Shaping a minibinder against a bacterial DUF86 protein

The target is a bacterial DUF86 domain-containing protein, or possibly one domain of it.

Target sequence: MSRDESYLLDIAKFCRTILRLTENMTQADFEGDERTQLAVLYEITIIGEVVKRLSSEFCDRHSAVEWRQIAGMRDRLIHDYDEVKLDLVWQVVQTNIPELLEYIIPLLPERSPGG

The starting design is a helical minibinder of 94 residues: NEVAKEYEKKIEEAKAKGADDKVVAVAVKIKRNPELSDDDKKRLLRLILEFLYDQAKKHRDDPEAFDYLRRVLKYLAEKAKNEEGREWLKELEQ

This is the structural model for those sequences.
């Protein structure tokens, strides 16, 4: 398993965690749930850190994904003075996270029947 | 439908450039787009599956590229339950 494949497994895990954390929530539910907001922002931060470790070769081959934007996503979600843009975080959860996850699923290493 | 025509244009542009990753990214967006009818989604995904099949045939001698394209074709054909995609996959796996 390549290092990029290992990073993709991590990214998929964190995407799935975000989706589980927000499962069955409306936007109003999310905006009223500070615990979930902080957990989602943490997972977004970790996804960005793992994305920074992807090889340039991999990112160039998959340039349809905005890897640099994902890497800086947490900073774009916070206003000056450390205020969280909750409507934008919600948009990321509802659009960008599922799209990223679905894009990388076929790229994940296949499970070996013998191992 | 103007949205469907926009996606069709994006698919054709990516096909002309051989940009496999862009076609895959478009497929992900098409599947999730509520403005597209089910018929439009099926038609657009069929265009993508055909392209992926052609690209996989072109890259048979590049194991990394071939394996990627085969796995994407398999994933999308299964999710769309597309018979032509399943047949193309069978041909690639001969």
């Amino acid at each position: 398993m390549s290092r990029d494949e290992s990073y993709l497994l991590d990214i998929a895990k964190f995407c799935r965690t975000i989706l589980r954390l927000t499962e069955n929530m409306t936007q109003a539910d999310f905006e009223g749930d500070e615990r979930t907001q902080l957990a989602v922002l943490y997972e977004i931060t970790i996804i960005g850190e793992v994305v920074k470790r992807l090889s340039s070769e991999f990112c160039d081959r998959h340039s349809a994904v905005e890897w640099r934007q994902i890497a800086g996503m947490r900073d774009r979600l916070i206003h000056d003075y450390d205020e969280v843009k909750l409507d934008l975080v919600w948009q990321v959860v509802q659009t960008n996270i599922p799209e990223l996850l679905e894009y990388i699923i076929p790229l994940l290493p296949e499970r070996s029947p013998g191992g | 439908n103007e949205v469907a025509k926009e996606y069709e244009k994006k698919i054709e542009e990516a096909k002309a450039k051989g940009a496999d990753d862009k076609v895959v990214a478009v497929a992900v967006k098409i599947k999730r787009n509520p403005e597209l009818s089910d018929d439009d989604k099926k038609r657009l995904l069929r265009l993508i599956l055909e392209f992926l099949y052609d690209q996989a045939k072109k890259h048979r001698d590049d194991p990394e590229a071939f394996d990627y394209l085969r796995r994407v074709l398999k994933y999308l054909a299964e999710k769309a339950k597309n018979e032509e995609g399943r047949e193309w996959l069978k041909e690639l796996e001969q």

The site takes in the target's R61 and the following loop of H62, S63 and A64, a helical stretch from Q94 to L107, and the loop from L108 to E110. The binder faces it with its second and fourth helices. All structures and binding effects here are computed estimates, and none has been tested by experiment. Each mutant is compared with the parent sequence, meaning the best design up to that point. Substitutions are always in the binder.

1. What does A25F+K31H do in the second helix? The mutant is far less likely to bind, by the model. In the parent, A25 rests against the target's Y103 and K31 forms a salt bridge with the target's E102. The mutant has no reliable placement, so its contacts are unknown. Phenylalanine may be too bulky for an alanine's space, but the two effects cannot be separated.

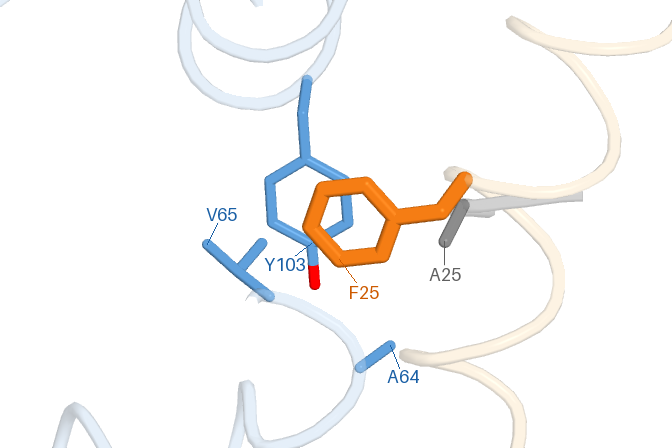
A25F overlaid on the parent's pose near target A64, V65 and Y103, with the old side chain gray, the new one orange and target residues blue. These views use one predicted model apiece and draw its polar contacts as dashes; some don't hold up in repeat predictions, and the text doesn't count them.

2. How does A65W+Y75N fare in the fourth helix? Predicted affinity decreases sharply. The binder's A65 only grazes the target's R61, while Y75 lies against the target's I105 and P106. The model cannot dock the mutant with confidence. Asparagine is a poor replacement for an aromatic ring on a nonpolar patch, though the added bulk of tryptophan could also be responsible.

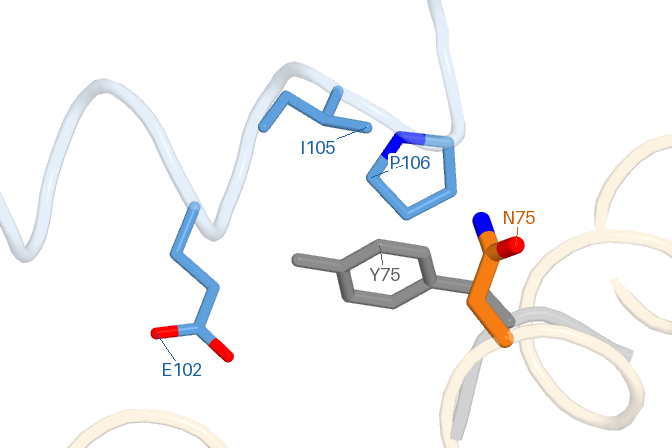
Y75N overlaid on the parent's pose, with target E102, I105 and P106.

3. What about K31N? Predicted binding is improved, and this mutant becomes the parent sequence. The lysine leaned on the target's E102 and paired with its charge, whereas the shorter, neutral asparagine hardly reaches it. The contacts do not explain the gain, but the salt bridge is evidently dispensable in the model. Exposed charge pairs often contribute little because water competes for both partners.

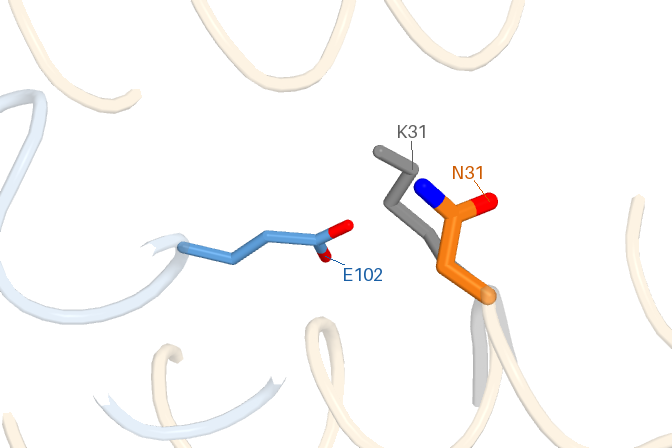
K31N beside target E102.

4. What happens with Y68T+R70Y? The pair is predicted to be very harmful. The binder's Y68 covers the target's H62 and L107, and R70 forms a salt bridge with the target's E110. No dependable pose emerges for the mutant. Threonine offers much less surface than tyrosine, and the new tyrosine has no positive charge, so either loss could matter.

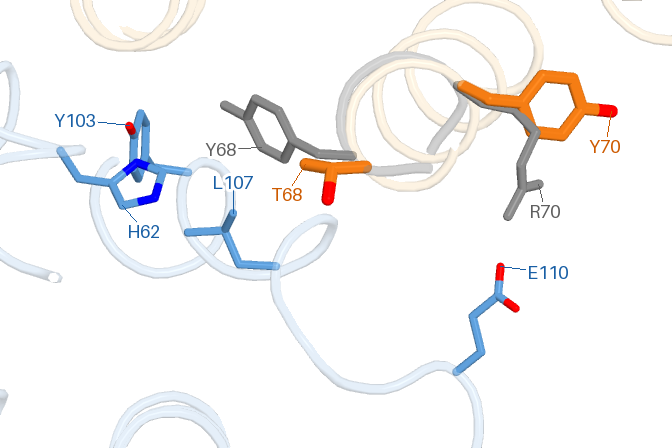
Y68T+R70Y overlaid on the parent's pose, with target H62, Y103, L107 and E110.

5. Can methionine stand in for arginine in R32M? Predicted binding is greatly reduced, with no convincing complex. The binder's R32 lies along the target's P98 and E102 and donates a hydrogen bond to the backbone of Q94. Methionine keeps a long, flexible chain but lacks the charge and the donors, which suggests that arginine's polar tip helps hold this end of the interface.

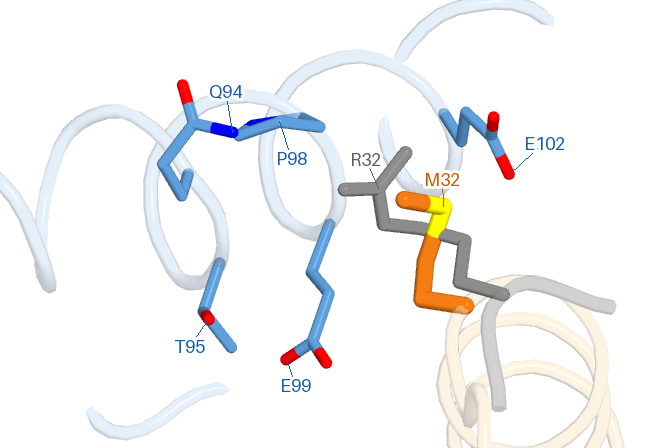
R32M overlaid on the parent's pose, with target Q94, T95, P98, E99 and E102.

6. What is the effect of A25K+R71E? By the model, binding becomes much less likely, and the mutant's position is uncertain. The parent's R71 hydrogen-bonds to the backbone of the target's P106 and L108 and pairs with its E110. Glutamate cannot donate those bonds and would probably repel E110. Lysine at binder position 25 may also crowd the target's Y103.

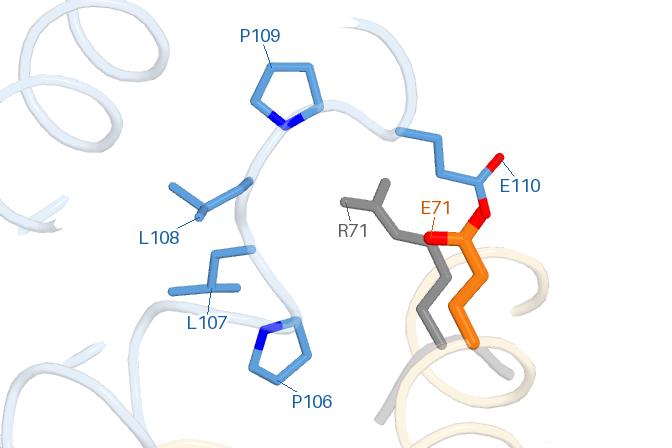
R71E overlaid on the parent's pose, with the target stretch from P106 to E110.

7. How does K22F+R71I compare? Predicted affinity again falls steeply, and no reliable binding mode appears. The binder's K22 sits against the target's A64. Isoleucine at binder position 71 avoids any charge repulsion, yet it can replace neither the backbone hydrogen bonds nor the salt bridge to the target's E110. That fits a need for arginine, although the phenylalanine may share the blame.

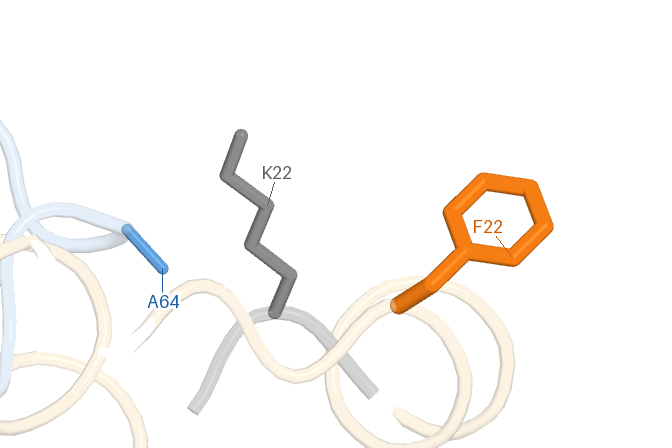
K22F overlaid on the parent's pose beside target A64.

8. What comes of V28T? This substitution is predicted to be strongly harmful, leaving the model unsure where the binder sits. The binder's V28 nestles among the target's E99, E102 and Y103. Threonine has nearly the same shape, with a hydroxyl in place of a methyl. The likely cost is burying a polar group without a good hydrogen-bond partner.

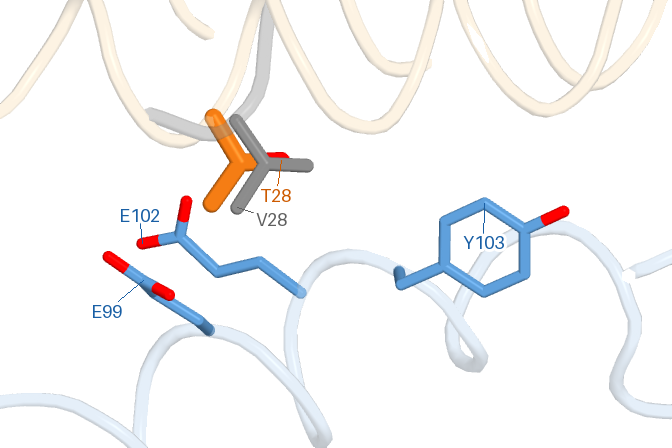
V28T overlaid on the parent's pose, with target E99, E102 and Y103.

9. Where does D21G+A25L lead? Predicted binding is reduced. The binder's D21 contacts the target's H62 and A64 and hydrogen-bonds to the backbone of S63 and A64. Glycine loses those bonds and only brushes the target's A64 and Y103. Meanwhile, the new leucine rests on the target's A64, where the alanine had met Y103. The lost grip on the loop and the altered packing are both plausible causes.

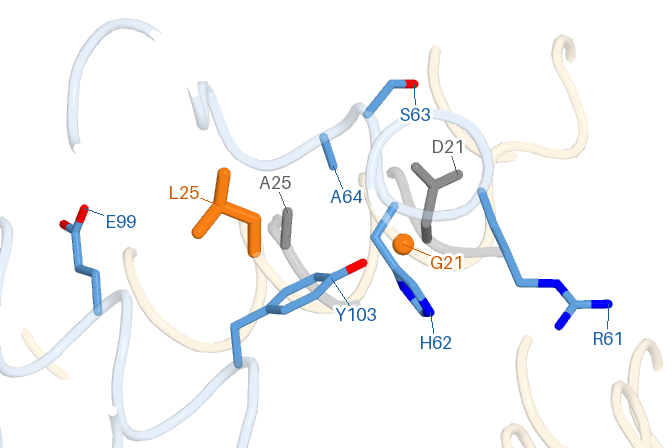
D21G+A25L with target R61 to A64, E99 and Y103.

10. What does D21M+K79H do? The mutant is much less likely to bind, by the model, and cannot be placed reliably. Methionine has no carboxylate to accept hydrogen bonds from the backbone of the target's S63 and A64. The binder's K79 forms a salt bridge with the target's E102, which the shorter, mostly neutral histidine is unlikely to keep. Either change could account for the drop.

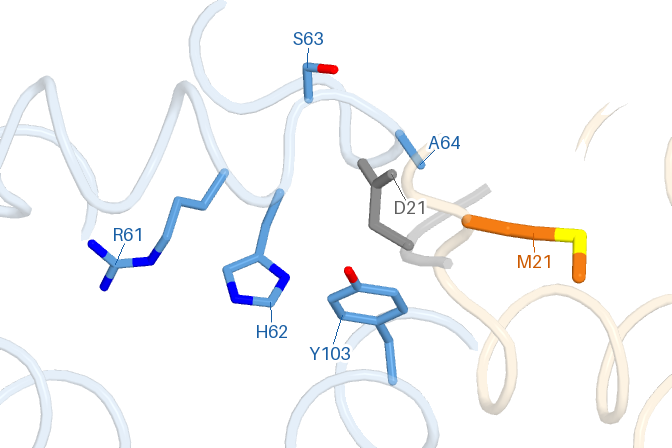
D21M overlaid on the parent's pose, with target R61 to A64 and Y103.

11. How do the isoleucines of V24I+V28I fare? Predicted affinity decreases. The partners stay the same: binder residue 24 meets the target's Y103, and residue 28 meets its E99, E102 and Y103. The contacts therefore give no clear cause. One possibility is that the valines already fill the space, so extra carbon pushes the helices apart.

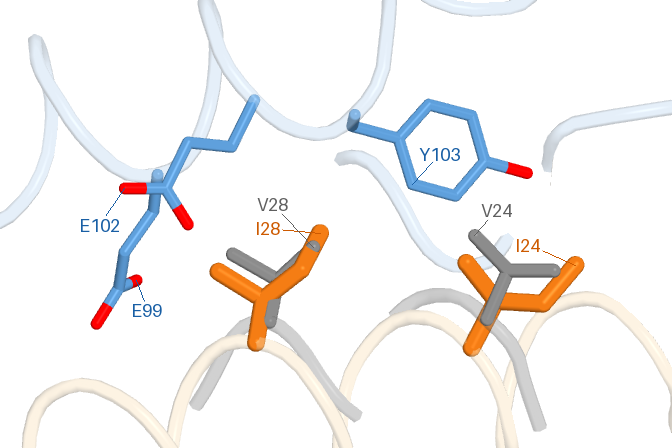
V24I+V28I with target E99, E102 and Y103.

12. What follows from D21V+K22Y? The model predicts a large loss of binding and finds no trustworthy pose. Valine cannot reproduce the aspartate's hydrogen bonds to the target's S63 and A64, and tyrosine brings a large ring to where lysine touched A64. Every replacement of binder D21 so far has accompanied a decline, though always alongside another substitution.

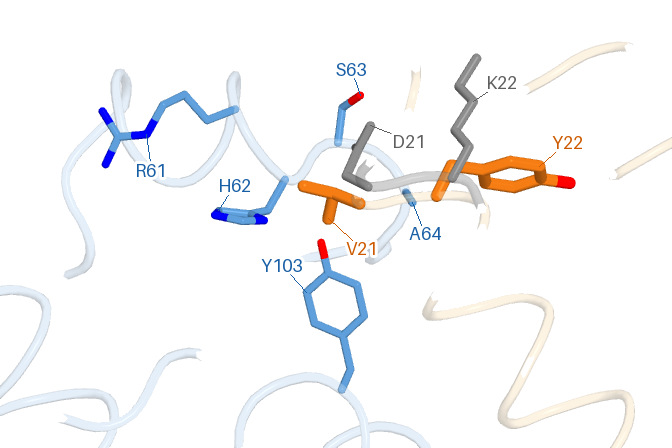
D21V+K22Y overlaid on the parent's pose, with target R61 to A64 and Y103.

13. What is the result of V72I+Y75W? Predicted binding is severely reduced. In the parent, V72 touches the target's P106, and Y75 covers both P106 and I105. The mutant's placement is too uncertain to show new contacts. Both replacements keep the general chemistry while adding size, so crowding around the target's proline is a reasonable guess.

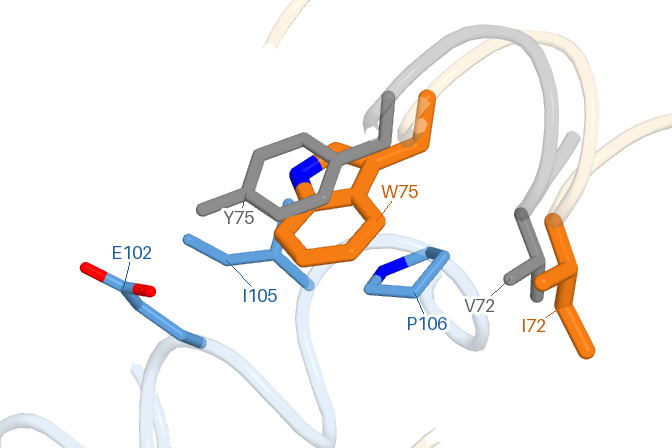
V72I+Y75W with target E102, I105 and P106.

14. Does K22M make a difference? It is predicted to be harmless but no real help, so the parent sequence stays. Lysine rested on the target's A64, and methionine just skims it. Neither the charge nor this contact seems important. That points toward the other substitutions in mutants 7 and 12, although an aromatic ring here might be less welcome than methionine.

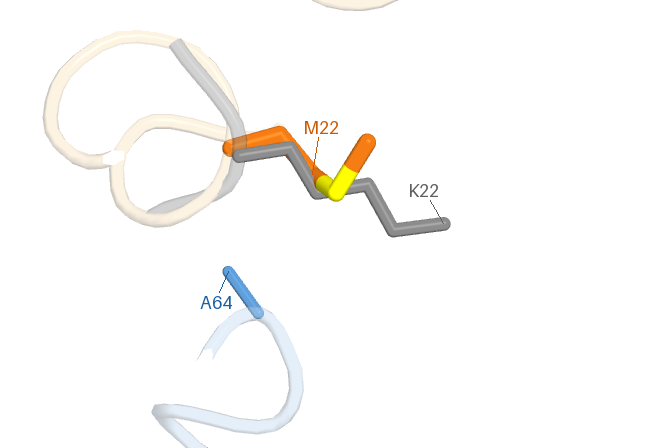
K22M beside target A64.

15. What happens with A19R+V72S? Predicted affinity increases greatly, and both substitutions join K31N in the parent sequence. The binder's A19, in a loop, had no lasting contact, but arginine reaches out to hydrogen-bond with the target's S63. Serine at binder position 72 only lightly touches the target's P106, which valine had pressed against. The new bond may secure the loop, and the smaller residue may ease the fit, but neither was tried alone.

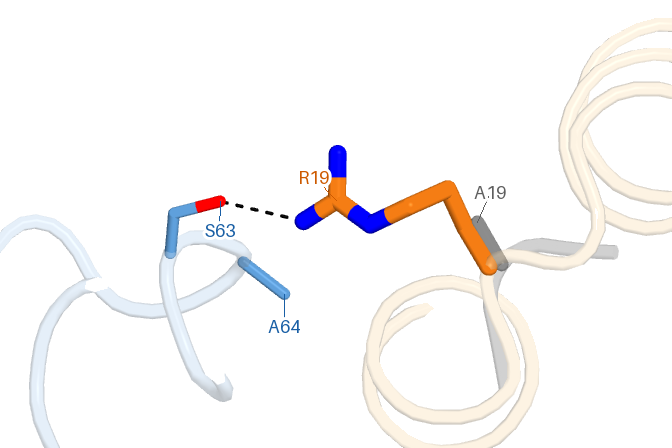
A19R with target S63 and A64.

16. What about N1S+K10E? The pair is predicted to be helpful and is carried into the parent sequence. Neither position, at the binder's tip and in its first helix, has a steady target contact before or after. Elsewhere, the salt bridge between binder K29 and target E99 disappears. The contacts leave the gain unexplained, though an effect on the binder's own fold or charge is possible.

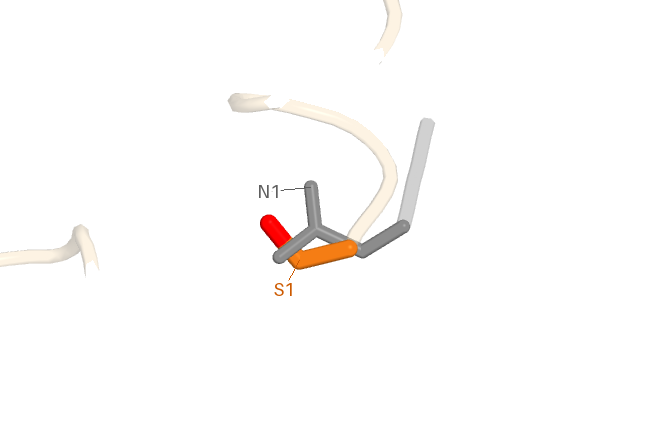
N1S, with no target residue near enough to draw.

17. How does A25L behave by itself? Binding is far less likely, by the model, and no clear pose remains. The alanine's single methyl meets the target's Y103, and leucine probably needs more room than there is. This fits the phenylalanine and lysine results too. Leucine did find a place in mutant 9, perhaps because D21G allowed a shift, though that parent also differed.

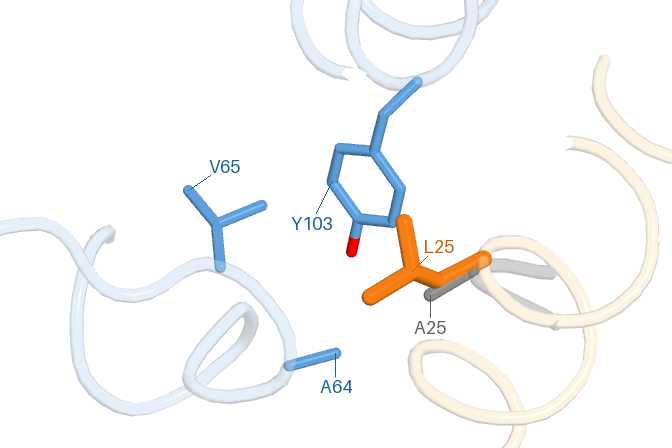
A25L overlaid on the parent's pose, with target A64, V65 and Y103.

18. What does K5A+H59F change? Predicted binding is essentially unchanged, and the pair is not kept. These positions in the binder's first and third helices make no persistent contact with the target in either form, which probably explains why more hydrophobic side chains add nothing.

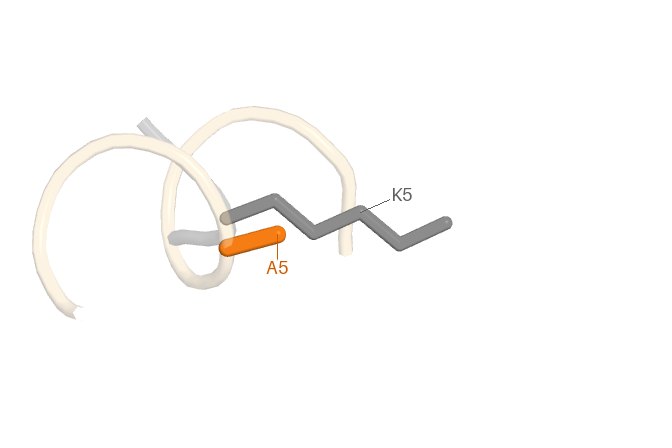
K5A, with no target residue close enough to show.

19. What is the effect of D54E? Predicted affinity stays about level, and the parent sequence is retained. The substitution lengthens an acidic side chain in the binder's third helix by one carbon, and neither version engages the target steadily.

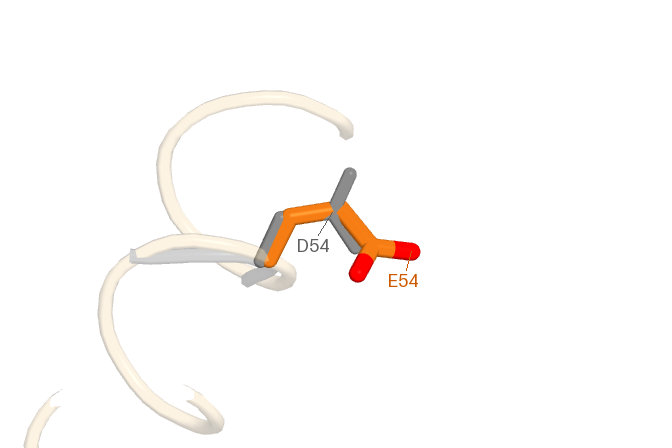
D54E, with no target residue drawn nearby.

The best design overall is mutant 16, which carries N1S+K10E+A19R+K31N+V72S. It is far more likely to bind than the starting design, by the model, and its interface is predicted with confidence.

Final sequence: SEVAKEYEKEIEEAKAKGRDDKVVAVAVKINRNPELSDDDKKRLLRLILEFLYDQAKKHRDDPEAFDYLRRSLKYLAEKAKNEEGREWLKELEQ

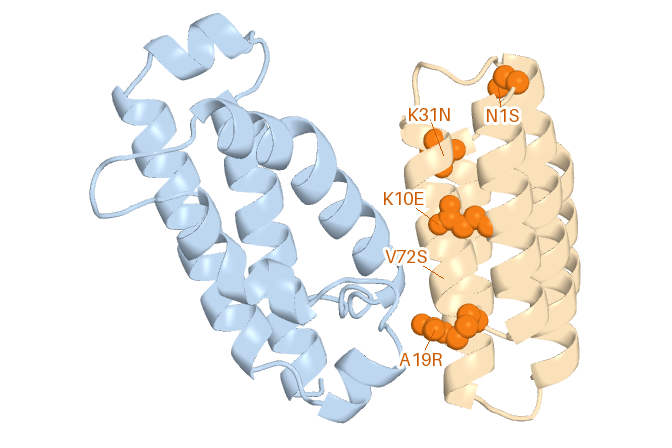
The final complex, with the target pale blue, the binder pale orange and the side chains that differ from the start as orange spheres.

For this target, the predictions favor a compact nonpolar center with polar anchors around it. The binder's V24 and A25 meet the target's Y103, and V28 sits against its E99 and E102. Position 25 appears to need a small side chain, and position 28 a valine-sized, nonpolar one. On the fourth helix, the favored design keeps tyrosines: Y68 against the target's H62 and L107, and Y75 against its E102, I105 and P106. Between them, a small serine at 72 suits the model, though that evidence is shared with A19R.

Around the edges, the predictions favor side chains that hydrogen-bond to the target's backbone: D21 to S63 and A64, R32 to Q94, and R71 to L108. Only R32 was tested alone. The binder's R19 adds a bond to the target's S63. Salt bridges join binder R70 and R71 to target E110, binder K79 to target E102, and binder E64 to target R61, while those from binder K29 and K31 appear expendable.

The changes to avoid, by these predictions, are added bulk against the target's Y103 or P106, a polar group at binder position 28, and replacements that strip the anchors of their hydrogen bonds or charge.